Antibody designs against a Sphingomonas DUF6894 family protein

Target, the DUF6894 family protein: MQRYFVNLTEHGLRITDDDGFLASGLEAARQMAVAGAREMMAADIVNGKLCLSTLIEILDENRIVLDRARFKDLIHVSGG

Starting antibody Fv, numbered sequentially along each chain: VH: EVQLVESGGGLVQPGGSLRLSCAASGFSIIFKYMHWVRQAPGKGLEWVASIRIFNGTTSYADSVKGRFTISADTSKNTAYLQMNSLRAEDTAVYYCARRGGTEDDPGRYYWGQGTLVTVSS VL: DIQMTQSPSSLSASVGDRVTITCRASQSTDDDAAWYQQKPGKAPKLLIYSDDILDSGVPSRFSGSRSGTDFTLTISSLQPEDFATYYCQQRDTSPGSVLTFGQGTKVEIK

In silico complex, binder last:
Amino acid sequence: MQRYFVNLTEHGLRITDDDGFLASGLEAARQMAVAGAREMMAADIVNGKLCLSTLIEILDENRIVLDRARFKDLIHVSGG
Amino acid sequence: EVQLVESGGGLVQPGGSLRLSCAASGFSIIFKYMHWVRQAPGKGLEWVASIRIFNGTTSYADSVKGRFTISADTSKNTAYLQMNSLRAEDTAVYYCARRGGTEDDPGRYYWGQGTLVTVSS
Amino acid sequence: DIQMTQSPSSLSASVGDRVTITCRASQSTDDDAAWYQQKPGKAPKLLIYSDDILDSGVPSRFSGSRSGTDFTLTISSLQPEDFATYYCQQRDTSPGSVLTFGQGTKVEIK
Repeated sequence: MQRYFVNLTEHGLRITDDDGFLASGLEAARQMAVAGAREMMAADIVNGKLCLSTLIEILDENRIVLDRARFKDLIHVSGG
Repeated sequence: EVQLVESGGGLVQPGGSLRLSCAASGFSIIFKYMHWVRQAPGKGLEWVASIRIFNGTTSYADSVKGRFTISADTSKNTAYLQMNSLRAEDTAVYYCARRGGTEDDPGRYYWGQGTLVTVSS
Repeated sequence: DIQMTQSPSSLSASVGDRVTITCRASQSTDDDAAWYQQKPGKAPKLLIYSDDILDSGVPSRFSGSRSGTDFTLTISSLQPEDFATYYCQQRDTSPGSVLTFGQGTKVEIK
């Protein structure tokens, strides 16, 4: 198990992960981060909003960015 | 501004159940750890449970494992503490708390006002 | 698991005394400490967070410090309103996030 961190940037506001989380490797950490991002999008949709430009970054224990994605890349939007 | 408001406390008999709520505003409960802490009369502060929805993590103090369940309704930005099989030693003021991040006061703990649970015959 | 051992459990002091309360974490962590003051019949009040940052409205006679796993709250010149119980607190992030409190130190008038 290794420690990873996730940072979010929403409308230019950076929200840092002060606690981190344990995962068996980067792929497991990526899966957890994607699931968490989708939970956030689902809650936003219930409240009538969605910010597809939100940036999510996965960092290692030394705070080095290992991966990044935007919310729009984590879901499929159709009908538009 | 960050606010936490507990509710749901009251008088309950031993063996009974009660659900506490912690309504949060000024931040999303999905990304941050939400904590329940209690203080029995004349006793110190005792951590009870924590949840972080983002990474699917829950933790419980040994004194409450198997009896209490922490959960959340993300659409209401509200955390819950379901307390079952209540005992006299569960009598306490229950607080919810959140540690601040870079978006507010880093490392500062934000607390609600507390809600009293009394377990008595 | 991090245990916070707070000492002393109680002390008697006079107005004007320098008071020192220590919490020892059972394991080394990168986390910081918070300190709370509680007067009889009242909810705990945050005094210090991030080892040494005074919360808003806290008098400058209060200070916090850290040396390794030892965390210290100091009151440089005890005042009548400072007779209370004091708690330290840290968080354990291995795994999850768990808050850990010292058992408290009661500061009484001599």

Every structure and binding outcome here comes from prediction, and nothing has been measured.

1. Problem: Heavy-chain Phe54, in CDR-H2, packs against target Val6, Ala33, Gly36 and Met40. What does F54I do? Solution: The design ranks lower, so the starting antibody remains the template. Isoleucine keeps Val6 and Ala33 but trades Gly36 and Met40 for Phe21 and Met32. The smaller, branched side chain may fill this hydrophobic surface less well than a ring.

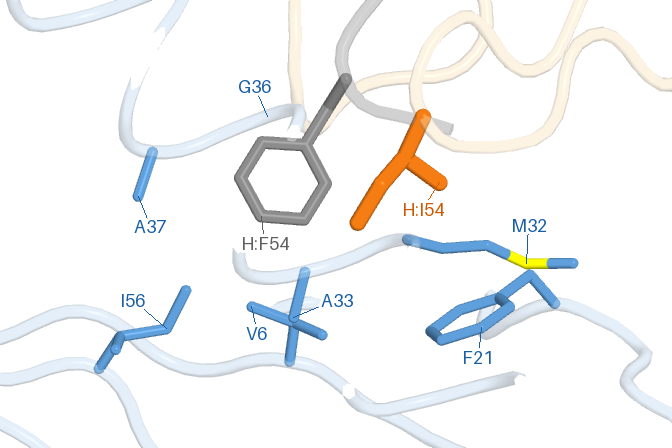
Heavy-chain F54I near target Val6, Phe21, Met32 and Ala33, with the old side chain gray, the new one orange and target residues blue. Throughout, dashed lines are the polar contacts of just the one model drawn; only those that persist from model to model count as bonds in the text.

2. Problem: Heavy-chain Arg52, in CDR-H2, forms a salt bridge with target Asp17. How does R52H fare? Solution: It is strongly disfavored by the calculation, which finds no reliable binding mode. Histidine is shorter and mostly uncharged, so it probably cannot sustain the bridge.

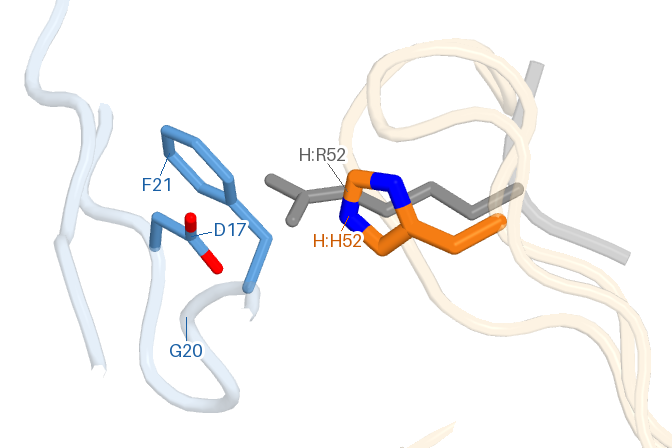
Heavy-chain R52H beside target Asp17, Gly20 and Phe21.

3. Problem: Heavy-chain Lys32 grazes target Ile15 and Thr16, while heavy-chain Asn55 rests on target Phe21. What follows from combining K32E and N55R? Solution: The design ranks far lower, and its placement becomes uncertain. Glutamate may be repelled by the target's acidic Asp17 to Asp19 loop, or arginine may crowd Phe21, but the effects cannot be separated.

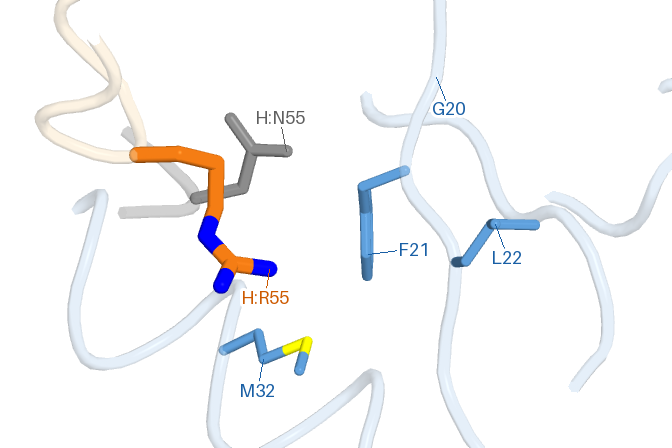
Heavy-chain N55R near target Gly20, Phe21, Leu22 and Met32.

4. Problem: Light-chain Ser97, in CDR-L3, hydrogen bonds to target Asp19. What happens with S97N? Solution: The ranking is essentially unchanged, and the template keeps serine. Asparagine preserves the bond, suggesting that either polar group can serve. Elsewhere, heavy-chain Thr102 loses its hydrogen bond to target Thr16.

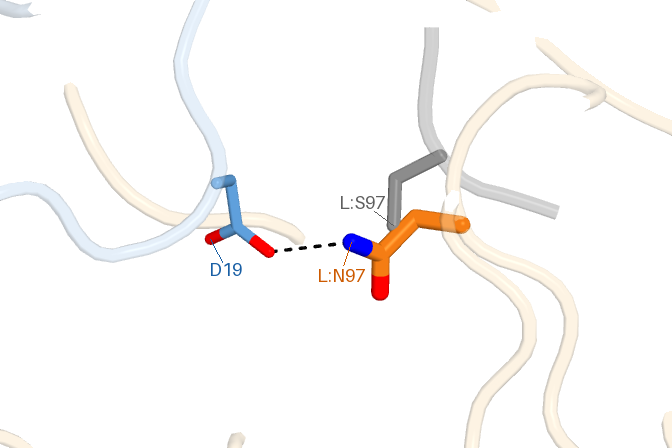
Light-chain S97N beside target Asp19.

5. Problem: What if the same light-chain serine, bonded to target Asp19, undergoes S97T instead? Solution: This design is predicted to bind more tightly and becomes the template. Threonine keeps the hydrogen bond and also packs against Asp19. Light-chain Arg91 gains packing on target Asp18 and Asp19, although heavy-chain Asn55 leaves Phe21. The added methyl group probably makes a snugger fit around the acidic loop.

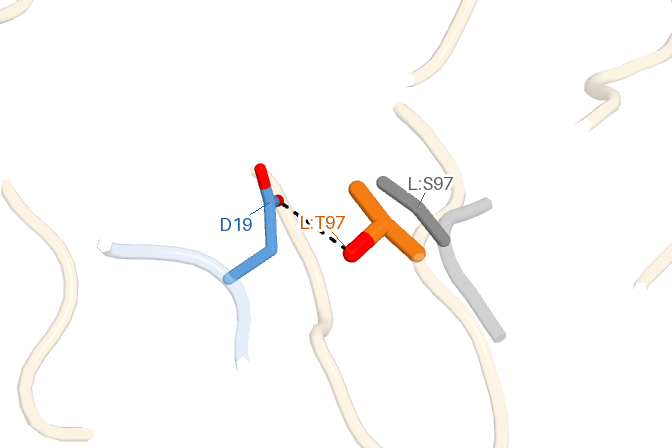
Light-chain S97T beside target Asp19.

6. Problem: Heavy-chain Ile30, in CDR-H1, lies against Gly36, Glu39 and Met40 of the target helix. How does I30V affect the design? Solution: The substitution is expected to enhance affinity and is carried forward. Valine touches the same residues, so the contacts do not explain the gain. A shorter side chain may simply sit more comfortably against the helix.

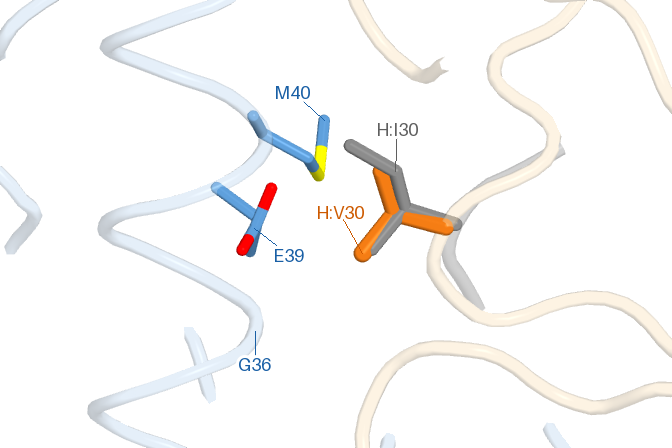
Heavy-chain I30V against target Gly36, Glu39 and Met40.

7. Problem: In the current template, heavy-chain Asn55 packs on target Met32. What is the effect of N55A? Solution: The calculation shows no clear preference, so asparagine stays. Alanine only brushes Phe21 and Met32, which suggests that the asparagine's packing contributes little.

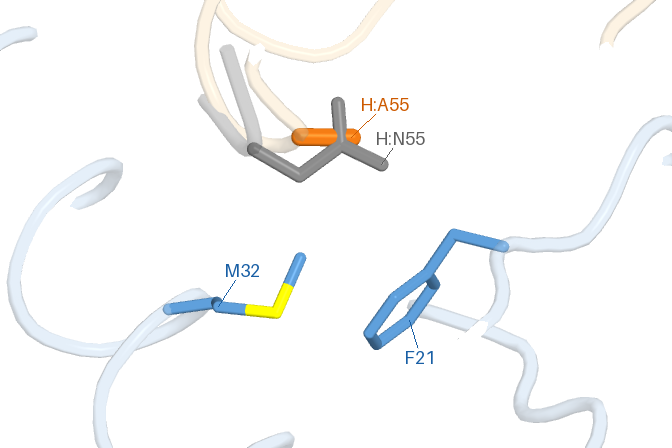
Heavy-chain N55A near target Phe21 and Met32.

8. Problem: Heavy-chain Lys32, in CDR-H1, makes only glancing contact with target Ile15 and Thr16. Where does K32S rank? Solution: It ranks about level with the template and is not adopted. Serine has no lasting target contact, and heavy-chain Asn55 shifts from Met32 to Phe21. Both lysine and Asn55 thus appear dispensable individually, so design 3 more likely suffers from what it introduces than from what it removes.

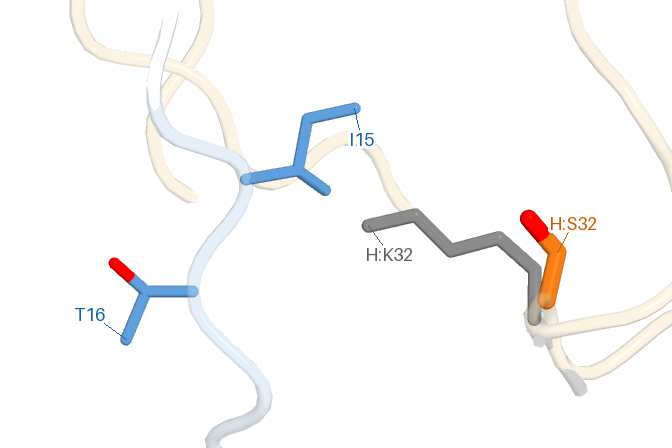
Heavy-chain K32S near target Ile15 and Thr16.

9. Problem: Heavy-chain Phe31, in CDR-H1, contacts target Val6, Leu8 and Ile56 in the strands and Gly36, Ala37 and Met40 in the helix. What does F31K do? Solution: It is predicted to weaken binding greatly, and no dependable model of the complex emerges. The ring seems to occupy a hydrophobic pocket between strands and helix, where lysine would bury a charge without a partner.

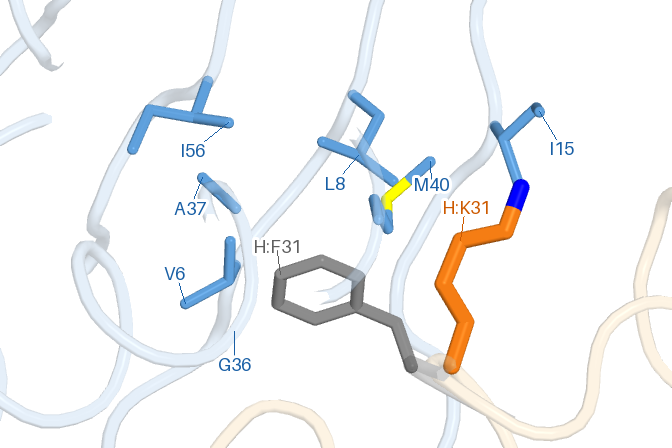
Heavy-chain F31K among target Val6, Leu8, Gly36, Ala37, Met40 and Ile56.

10. Problem: Heavy-chain Arg52 now pairs with target Asp17 and hydrogen bonds to the backbone of Gly20. How does R52D compare? Solution: It ranks far lower, with no trustworthy position on the target. Aspartate would set a negative charge against an acidic loop. Together with the histidine result, this suggests that the site needs arginine's reach and positive charge.

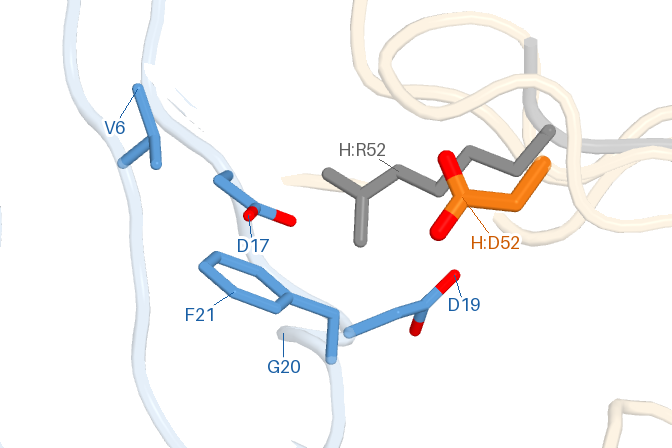
Heavy-chain R52D near target Asp17, Asp19 and Gly20.

11. Problem: Neither heavy-chain Ile53 in CDR-H2 nor heavy-chain Gly101 in CDR-H3 touches the target consistently in this template. What comes of I53P together with G101N? Solution: The pair is favored by the calculation, and both substitutions enter the template. Asn101 hydrogen bonds to the backbone of target Thr16 through its own backbone and its side chain, while Pro53 makes no steady contact. Heavy-chain Phe31 adds target Ala33, and framework Ser75 of that chain loses target Val46. The new bonds are a plausible cause, but proline may also shape its loop, so neither substitution can take the credit alone.

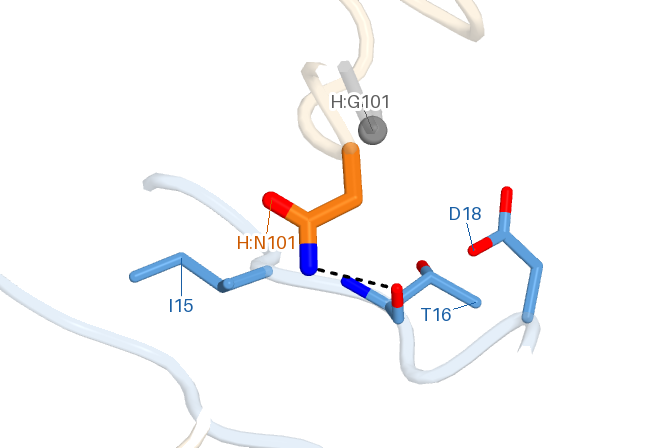
Heavy-chain G101N beside target Ile15, Thr16 and Asp18.

12. Problem: Heavy-chain Asn101 bonds to the backbone of target Thr16, and light-chain Thr97 bonds to and packs on target Asp19. What results from heavy-chain N101L with light-chain T97G? Solution: The design is predicted to bind more weakly and is set aside. Leucine packs on Thr16 and Asp18 without the hydrogen bonds, glycine loses hold of Asp19, and heavy-chain Thr74 loses a bond to target Glu39. Nonpolar packing seems a poor replacement on this polar loop, though each substitution's share is unknown.

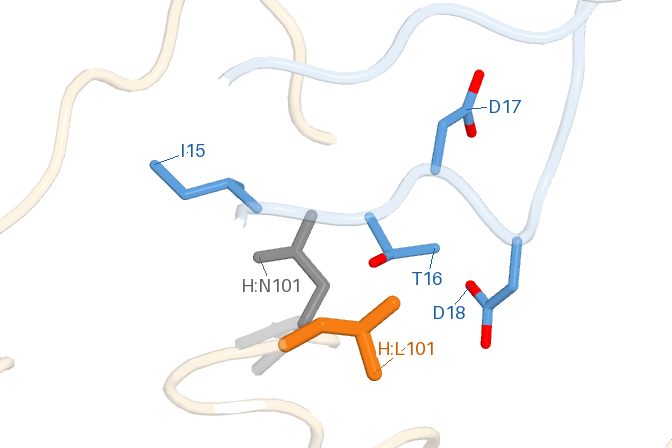
Heavy-chain N101L near target Thr16, Asp17 and Asp18.

13. Problem: Heavy-chain Glu103, in CDR-H3, packs on target Leu13, while light-chain Thr97 holds target Asp19. How do heavy-chain E103V and light-chain T97L fare together? Solution: They are expected to reduce affinity, and the template stands. Valine only skims Leu13 and Arg14, and leucine scarcely meets Asp19. Light-chain Arg91 also loses its contacts with target Asp18, and light-chain Thr93 its backbone bond to target Arg3. Losing the hydroxyl at position 97 may loosen CDR-L3, although valine could contribute to the decline.

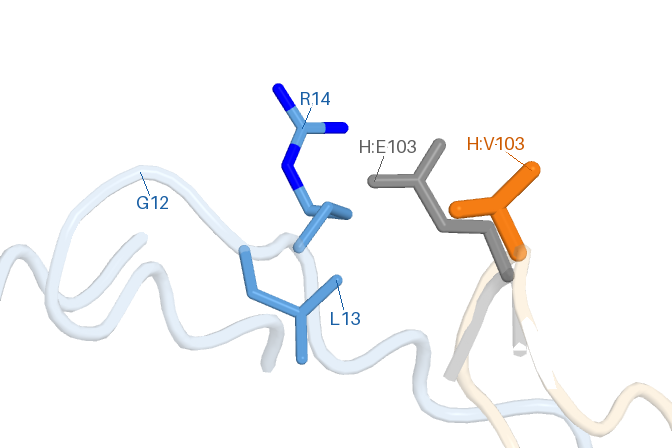
Heavy-chain E103V near target Gly12, Leu13 and Arg14.

14. Problem: Light-chain Pro95, in CDR-L3, lightly touches target Arg3 and Leu22. What does P95R bring? Solution: Predicted binding is about the same, and proline is retained. Arginine finds no stable partner on the target, so this position probably lies at the edge of the interface.

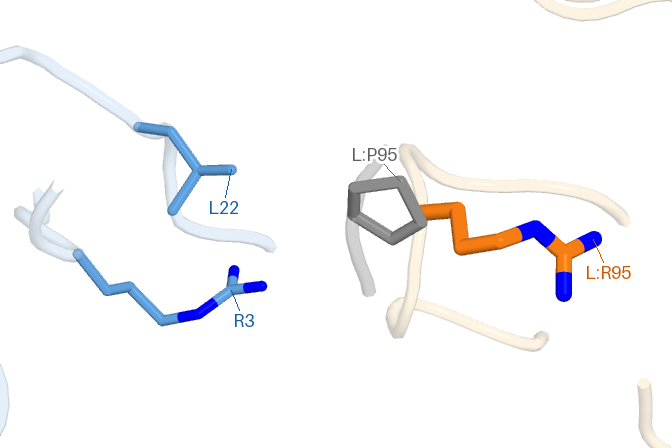
Light-chain P95R near target Arg3 and Leu22.

15. Problem: Heavy-chain Phe31 now packs on target Val6, Leu8, Ala33, Gly36, Ala37, Met40 and Ile56. What happens with F31W? Solution: The design ranks lower, so phenylalanine stays. Tryptophan contacts the same residues, while heavy-chain Lys32 gains a salt bridge to target Asp19 and heavy-chain Thr74 packs on target Glu39. These contacts do not account for the drop, but the larger ring may strain a pocket better sized for phenylalanine.

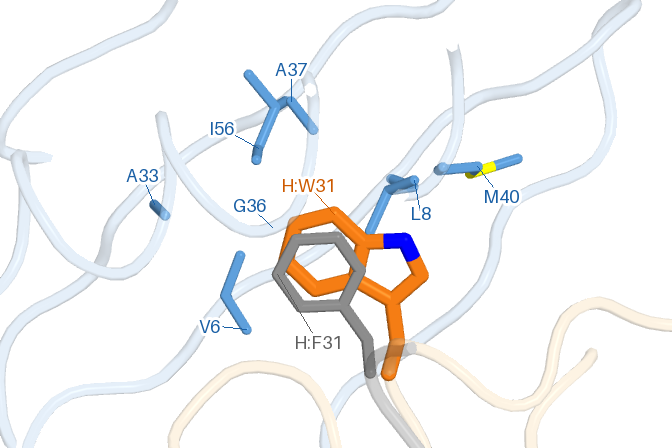
Heavy-chain F31W among target Val6, Leu8, Ala33, Gly36, Ala37, Met40 and Ile56.

The best design overall is design 11, which carries heavy-chain I30V, I53P and G101N and light-chain S97T. It ranks far higher than the starting antibody, and its interface is predicted with confidence.

Final sequence: VH: EVQLVESGGGLVQPGGSLRLSCAASGFSIVFKYMHWVRQAPGKGLEWVASIRPFNGTTSYADSVKGRFTISADTSKNTAYLQMNSLRAEDTAVYYCARRGNTEDDPGRYYWGQGTLVTVSS VL: DIQMTQSPSSLSASVGDRVTITCRASQSTDDDAAWYQQKPGKAPKLLIYSDDILDSGVPSRFSGSRSGTDFTLTISSLQPEDFATYYCQQRDTSPGTVLTFGQGTKVEIK

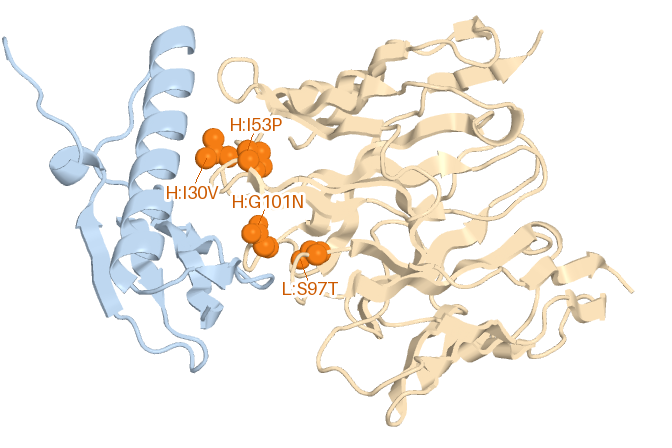
The whole final complex, with the target pale blue, the antibody pale orange and side chains that differ from the start as orange spheres.

On the target's hydrophobic surface between strands and helix, the predictions favor well-fitted nonpolar side chains. They prefer heavy-chain Phe31 in the pocket around target Val6, Leu8 and Met40, the compact Val30 against the helix, and the aromatic Phe54, which in the final model rests on target Phe21 and Met32.

Along the target's loop from Thr16 to Gly20, they favor positive charges and hydrogen-bond donors. Heavy-chain Arg52 pairs with Asp17, and light-chain Thr97 bonds to and packs on Asp19. Heavy-chain Asn101, introduced alongside Pro53, binds the Thr16 backbone. Heavy-chain Arg99 and light-chain Arg91 also form modelled salt bridges to Asp18 and Asp19 respectively, though neither is varied here.

The predictions argue against a charge or a larger ring at heavy-chain position 31, isoleucine at 54, and histidine or aspartate at 52. They also disfavor the paired substitutions that remove the polar group at light-chain position 97. Heavy-chain positions 32 and 55 each tolerate a small residue, but glutamate and arginine there together are best avoided.